Engineer: The target is the MD-2-related lipid-recognition domain-containing protein from Dendroctonus ponderosae: MLRLIHEYAKLAEERSVCEDKLNITGFDFHKYNRTTKALSVNFTVLEDVTIDNDLEIKTTLYLWKNNDYKKTPFMWSMQTCKVLDNNNFGIQLLMKDSTTQKCPLLKGKHYIRNVSPPDLQGWPSVIPEGKWKLNIEYYKQKQYCFTVEWFAIISKN

The starting design is a 69-residue minibinder: QKKIPEEFLKKFFAIYFPGFGDVDLDDFEFEMTIEDAKEAKDFYLEHKDALINSGVTKEEKDELIKELQ

Predicted starting complex, target first:
């Protein structure tokens, strides 16, 4: 049985490059309880996020090997509103304390609270154990906005 | 610019992430240039047996390895 242990999450840059569309005003990776770490983010939407004008998410996975995070073939992109509407990754439960439960995300102040990725129960054991980095890039109308780097350990305890 | 076929990327993803929660692969876009694949070639080469077991043909595998050189 695989376990996912979250180490750390951070912004790759100090602020969003697309401040006319979306501006991050707080970013906190913190202990949620004795066994769980979670991410909380404050941000301002300056241009509505809708299914027709979505926030694109591009994810690339890296695996720690030979003292460096090496790129893997796991690269994909997805649209925020499609993810929310179809509940991909169980995202609706993850967003239960957040303003981002469904689209549209209207202009104004928003927050994500206490997001901790779900348990890996049911994941195949073929996934390599080790230190993984999720490089998560956000784009609006093809304009780069910011990158979240999420560091985790996958192990078979 | 040359790209890895999307159907190959979906098969490769499905080996490692079958039933990845309630994930619909049609909600995702998979795109990888040959340049991207070259950066990830060590992973491909280490896991070539998984490629064979996924139902990727020998010809598809051999063409990918040729392009990664």
């Amino acid at each position: 049985m695989l376990r996912l242990i979250h180490e750390y999450a951070k912004l790759a840059e100090e602020r969003s490059v697309c401040e006319d569309k979306l501006n991050i005003t707080g970013f906190d990776f913190h202990k949620y309880n004795r066994t769980t770490k979670a991410l909380s983010v404050n941000f301002t939407v300056l241009e509505d996020v809708t299914i027709d004008n979505d926030l694109e998410i591009k994810t690339t996975l890296y695996l720690w090997k030979n003292n460096d995070y090496k790129k893997t073939p796991f690269m994909w992109s997805m649209q925020t509103c499609k993810v929310l509407d179809n509940n991909n990754f169980g995202i609706q439960l993850l967003m239960k304390d957040s303003t981002t439960q469904k689209c549209p995300l209207l202009k104004g102040k928003h927050y994500i609270r206490n997001v901790s990725p779900p348990d890996l129960q049911g994941w195949p054991s073929v996934i390599p154990e080790g230190k993984w980095k999720l490089n998560i890039e956000y784009y609006k109308q093809k304009q780069y906005c910011f990158t979240v780097e999420w560091f985790a350990i996958i192990s078979k305890n | 610019q040359k790209k890895i076929p999307e159907e190959f990327l979906k098969k490769f993803f499905a080996i490692y992430f079958p039933g990845f929660g309630d994930v619909d692969l049609d909600d995702f876009e998979f795109e990888m240039t040959i340049e991207d694949a070259k950066e990830a070639k060590d992973f491909y080469l280490e896991h070539k047996d998984a490629l064979i077991n996924s139902g990727v043909t020998k010809e598809e595998k051999d063409e990918l390895i040729k392009e990664l050189q």

How does it sit?

Analyst: Every structure and binding effect here is computed, with nothing measured. Binder aromatics, including Tyr16, Phe17, Phe20, Phe28 and Phe43, cover a hydrophobic surface formed by target Pro73, Phe74, Trp76, Phe89 and Trp123. Binder residue 29 makes a backbone hydrogen bond with target Ser77, and acidic side chains on the binder's third helix pair with target Lys65 and Lys71.

Engineer: What about mutating phenylalanine 17 to tyrosine and glutamate 29 to aspartate?

Analyst: Predicted affinity hardly moves, so the starting sequence remains the working design. Phe17, in a loop, lies against target Leu61, Phe74 and Trp123, whereas the more polar tyrosine only grazes Trp123. Asp29 keeps the backbone bond and no longer sits near the like charge of target Glu56. The effects may offset each other.

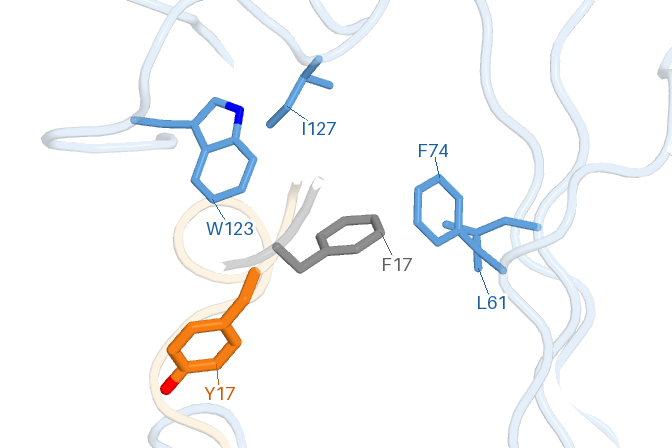
Phenylalanine 17 to tyrosine near target Leu61, Phe74 and Trp123, with the old side chain gray, the new one orange and target residues blue. These views use one predicted model apiece and draw its polar contacts as dashes; some don't hold up in repeat predictions, and the text doesn't count them.

Engineer: Phenylalanine 17 to valine, with aspartate 36 to arginine?

Analyst: That variant is predicted to bind far worse, with no reliable pose. Valine probably cannot fill the ring's space, and arginine puts a positive charge where helical Asp36 pairs with target Lys71. Either could be responsible.

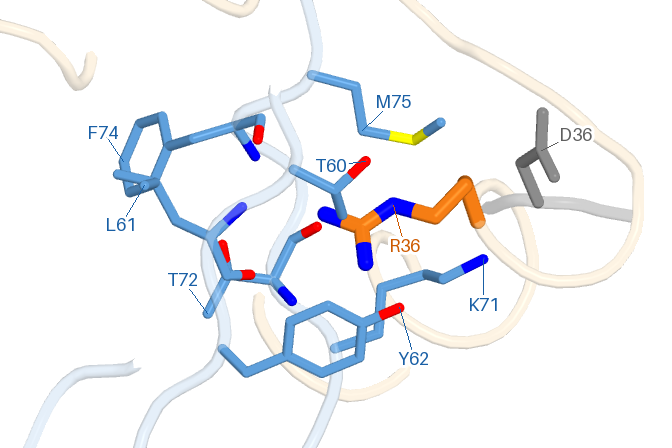
Aspartate 36 to arginine, laid onto the earlier pose, near target Lys71 and Met75.

Engineer: Glutamate 39 to aspartate and tyrosine 44 to arginine?

Analyst: These are expected to hurt, and the placement becomes uncertain. On the third helix, Glu39 forms a salt bridge with target Lys71 and Tyr44 rests on target Pro73. A shorter acid might reach poorly, while arginine trades a ring for a charge.

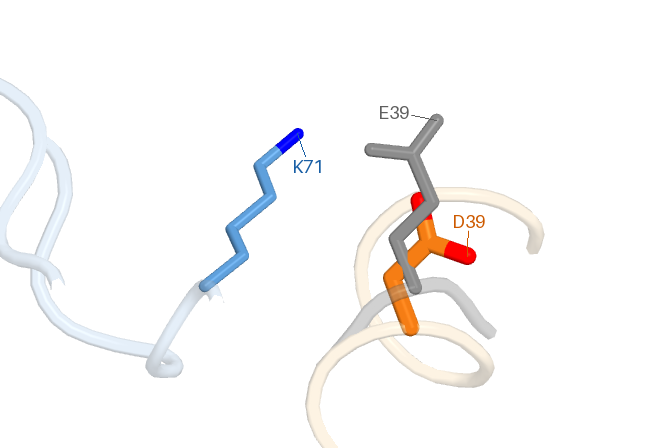
Glutamate 39 to aspartate beside target Lys71.

Engineer: Phenylalanine 20 to leucine?

Analyst: Predicted binding is about the same. This second-helix residue lets go of target Phe89 but holds Trp123, so a smaller hydrophobic side chain seems sufficient.

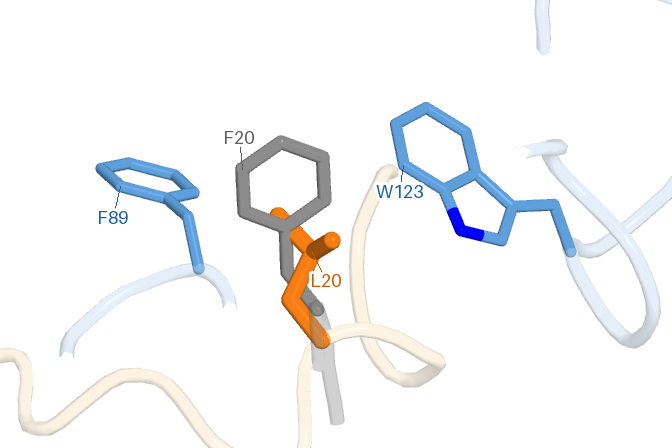
Phenylalanine 20 to leucine near target Phe89 and Trp123.

Engineer: Isoleucine 15 to alanine, plus alanine 40 to serine?

Analyst: No real change is expected. Position 15 only brushes the target either way. Ser40 is small enough to stay against target Thr72 and Pro73, and adds hydrogen bonds to the backbone of Lys71 and Thr72 without evident benefit.

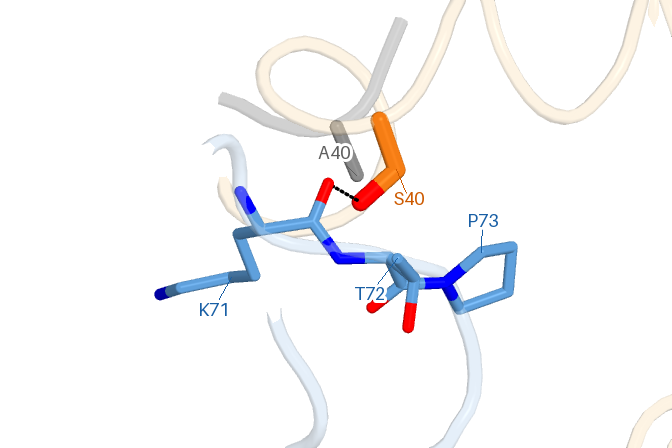
Alanine 40 to serine beside target Lys71, Thr72 and Pro73.

Engineer: Valine 23 to serine and glutamate 39 to serine?

Analyst: Predicted affinity holds level. Loop residue 23 leaves target Phe89 and residue 39 loses its Lys71 salt bridge, so neither contact looks essential. New hydrogen bonds from binder Asp24 to target Asn88 and Phe89 may compensate.

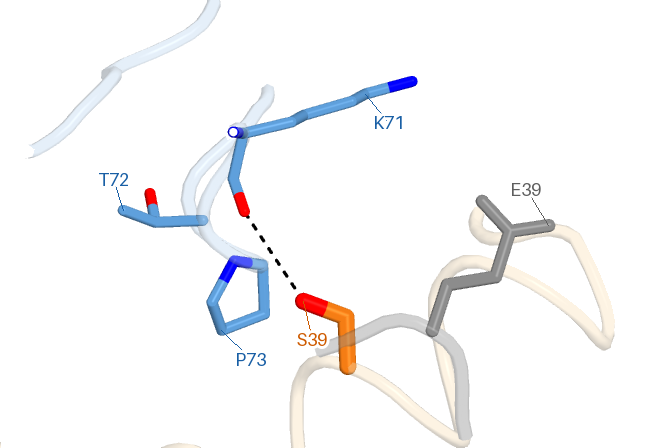
Glutamate 39 to serine near target Lys71, with the old binder laid onto the new pose.

Engineer: Phenylalanine 13 to valine, with aspartate 26 to serine?

Analyst: The variant is predicted to bind worse and has no dependable pose. Phe13, on the first helix, contacts target Trp76, while Asp26 skims target Lys82. Valine's low helix propensity or the lost charge could matter, but the cause is unresolved.

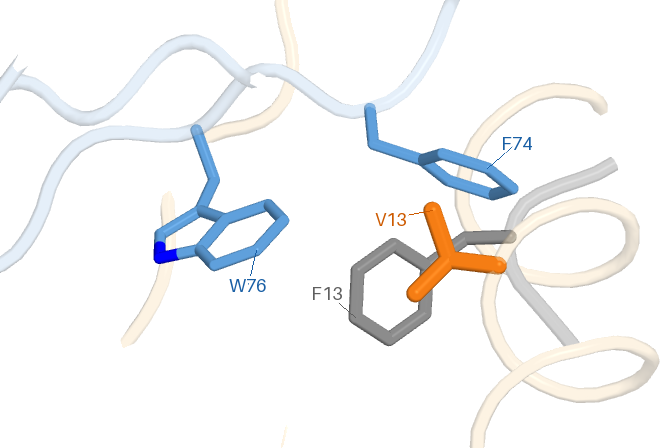
Phenylalanine 13 to valine near target Phe74 and Trp76.

Engineer: Glutamate 29 to arginine and aspartate 36 to glutamate?

Analyst: Predicted affinity rises, and this becomes the working design. Arg29 keeps the backbone bond to target Ser77 and removes a negative charge near target Glu56, which plausibly helps, though Asp29 also avoided that encounter without a net gain. Glu36 stays on target Met75, without the Lys71 salt bridge in this pose. Neither mutation can take sole credit.

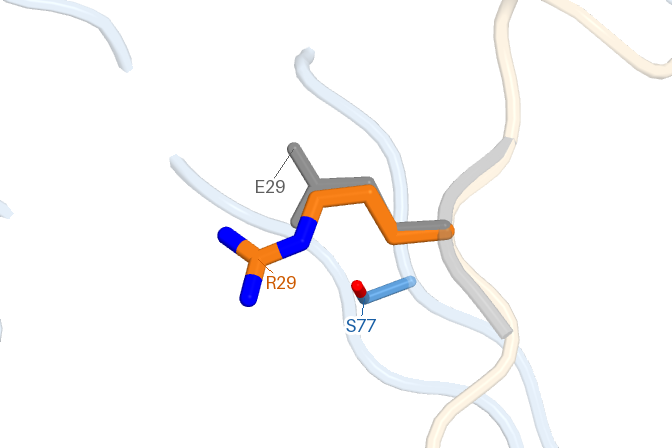
Glutamate 29 to arginine beside target Ser77.

Engineer: Tyrosine 16 to leucine and alanine 40 to glutamate?

Analyst: They are expected to hurt badly. Tyr16, on the first helix, spans target Phe74, Val126 and Ile127, but leucine reaches only Phe74. Glu40 brings bulk and charge against target Lys71, Thr72 and Pro73, and binder Glu39 loses its salt bridge. Lost coverage and crowding are both plausible causes.

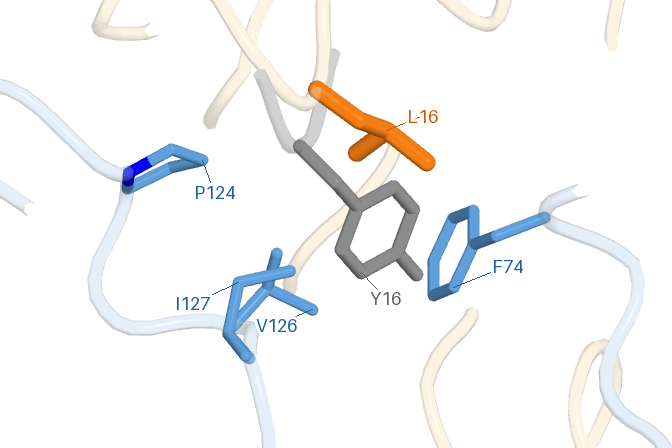
Tyrosine 16 to leucine near target Phe74, Val126 and Ile127.

Engineer: Aspartate 22 to tryptophan?

Analyst: Predicted binding is essentially unchanged, so it is not kept. The second-helix aspartate hardly meets the target. Tryptophan lies against target Phe89, Pro118 and Trp123 and makes a backbone bond with Phe89, but binder Phe20 loses Phe89, suggesting a mere exchange of contacts.

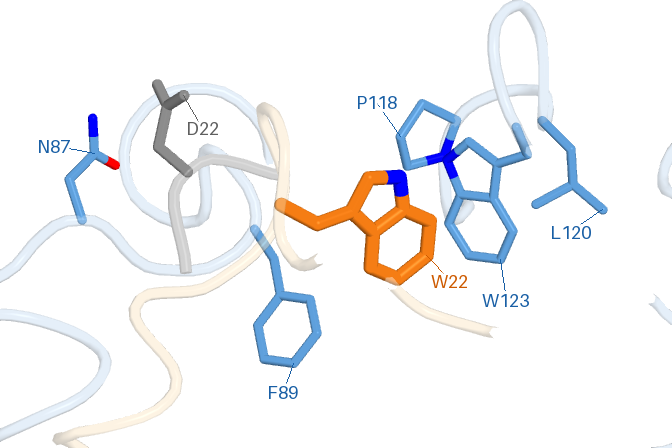
Aspartate 22 to tryptophan near target Phe89, Pro118 and Trp123.

Engineer: Glutamate 31 to alanine and glutamate 36 to glutamine?

Analyst: Predicted affinity falls steeply, leaving no trustworthy pose. Loop residue Glu31 grazes target Met75 and Glu36 rests on it. Both mutations remove negative charge, which may matter near target Lys71.

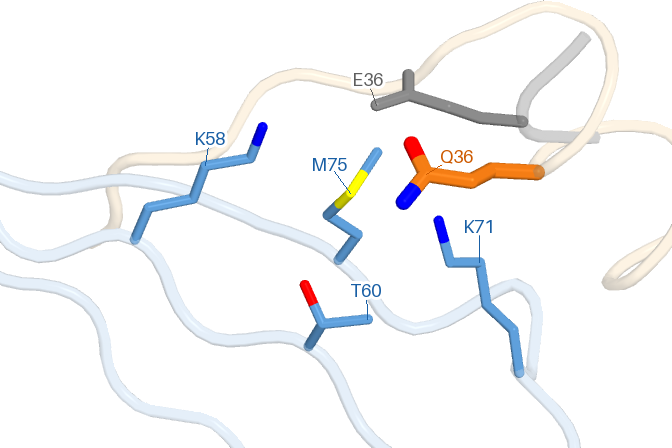
Glutamate 36 to glutamine, laid onto the earlier pose, near target Lys71 and Met75.

Engineer: Lysine 61 to phenylalanine?

Analyst: This variant is predicted to bind far better and becomes the working design. Neither side chain, on the binder's fourth helix, steadily touches the target. Elsewhere, binder Phe12 and Phe17 gain target Trp76 and binder Pro18 gains Trp123, while some other contacts go. Phenylalanine may firm up the binder's fold, but the contacts do not establish that.

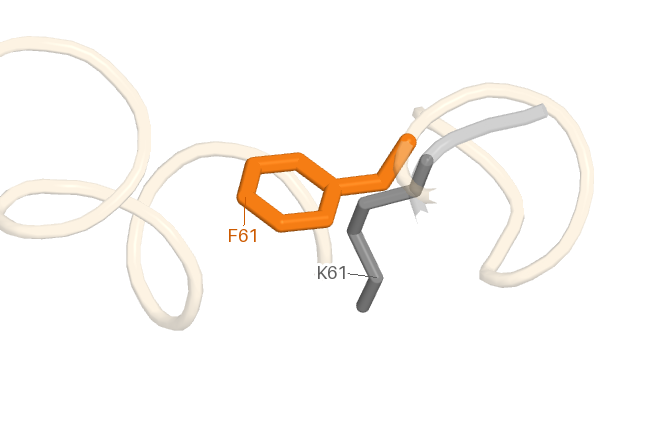
Lysine 61 to phenylalanine, with the old binder laid onto the new pose and no target residue close enough to draw.

Engineer: Glutamate 36 to arginine?

Analyst: Expect it to hurt greatly. In the working design, Glu36 now forms a salt bridge with target Lys71. Arginine keeps Met75 and hydrogen-bonds to the Thr72 backbone, but sets like charges together. As a lone mutation, it is good evidence that this position prefers an acid.

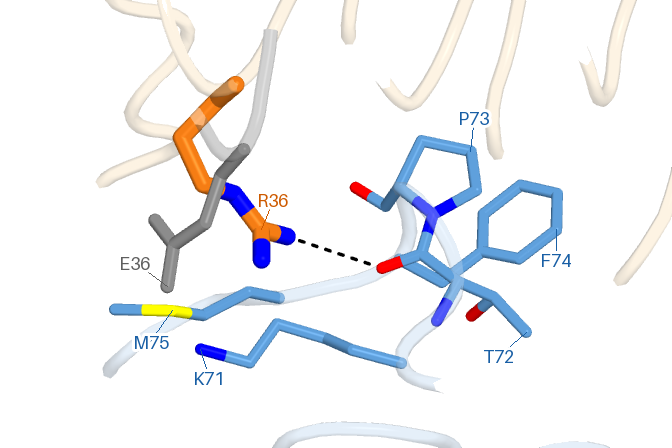
Glutamate 36 to arginine near target Lys71, Thr72 and Met75.

Engineer: Arginine 29 to lysine and phenylalanine 30 to methionine?

Analyst: Predicted affinity falls sharply, although these loop residues keep their contacts with target Ser77 and Trp76. Binder Asp22 and Val23 lose target Phe89, and Phe20 loses Pro118. Flexible methionine might brace the loop less well than a ring, but the local contacts do not explain the drop.

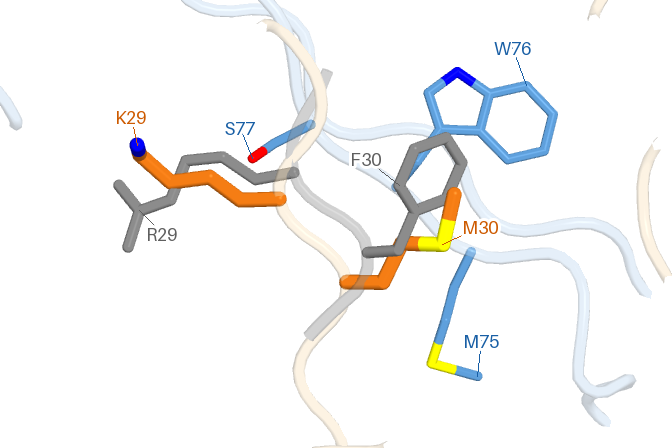
Arginine 29 to lysine and phenylalanine 30 to methionine beside target Met75, Trp76 and Ser77.

Engineer: Proline 18 to isoleucine, with alanine 50 to tryptophan?

Analyst: The pair is predicted to bind much worse. Pro18, on the second helix, nestles against target Trp123 and Pro124, while isoleucine makes no lasting contact. Trp50, on the third helix, touches target Val126 just as alanine does, so its bulk finds no new partner.

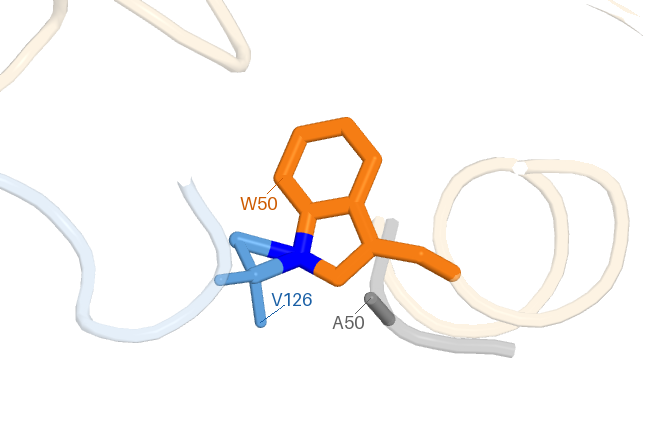
Alanine 50 to tryptophan beside target Val126.

Engineer: Phenylalanine 13 to serine and histidine 47 to glutamine?

Analyst: These are expected to help, and both enter the working design. Ser13 gives up target Trp76 and Phe89, Gln47 retains target Pro128, and binder Phe28 gains target Val83. The contacts do not clearly account for the gain, but position 13 evidently need not be aromatic.

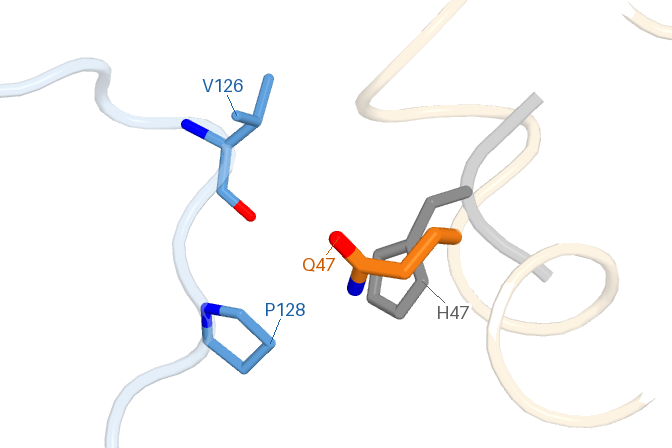
Histidine 47 to glutamine near target Val126 and Pro128.

Engineer: Proline 18 to serine?

Analyst: Predicted affinity falls a long way. Serine scarcely reaches target Pro124, and neighboring binder Phe17 shifts from target Leu61, Phe74 and Trp123 to Trp76 and Phe89. Proline's rigid backbone probably positions that ring, which also fits Phe17 losing Leu61 in the isoleucine variant.

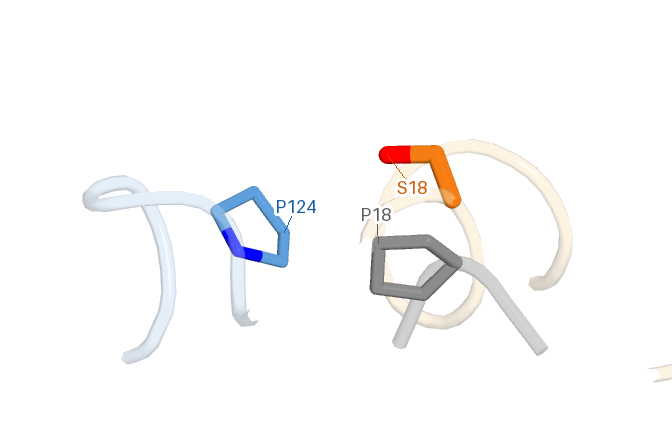
Proline 18 to serine beside target Pro124.

Engineer: Which design comes out best overall?

Analyst: The one carrying Ser13, Arg29, Glu36, Gln47 and Phe61. It is predicted to bind far better than the start, with a confident modelled interface: QKKIPEEFLKKFSAIYFPGFGDVDLDDFRFEMTIEEAKEAKDFYLEQKDALINSGVTKEEFDELIKELQ

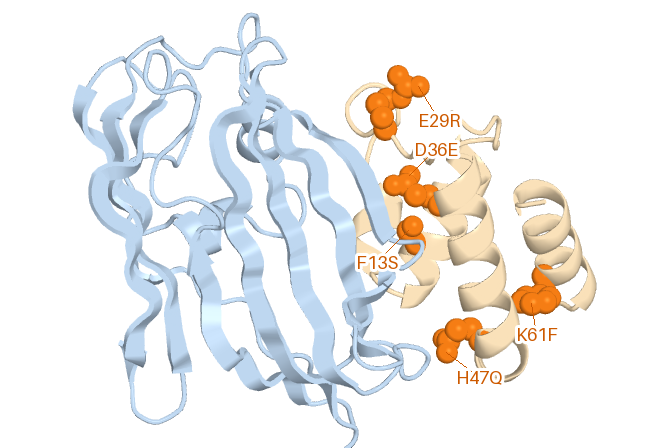
The final complex, with the target pale blue, the binder pale orange and side chains differing from the start as orange spheres.

Engineer: What does this target want from a binder?

Analyst: The predictions favor broad hydrophobic coverage. Binder Tyr16, Phe17 and Phe43 surround target Phe74, while Phe28 and Phe30 cover target Trp76, though none of these rings is tested alone. Position 20 tolerates leucine. Single mutations give the firmest support: proline at 18, an acid at 36 facing target Lys71, and phenylalanine at 61, away from the interface.

The predictions also favor keeping residue 29's backbone against target Ser77, with arginine in the best design, and keeping position 40 small. They argue against positive charge at 36 or replacing Pro18 and, less certainly, against shrinking the rings at 16 and 17. Extra bulk at 22 brings no predicted gain.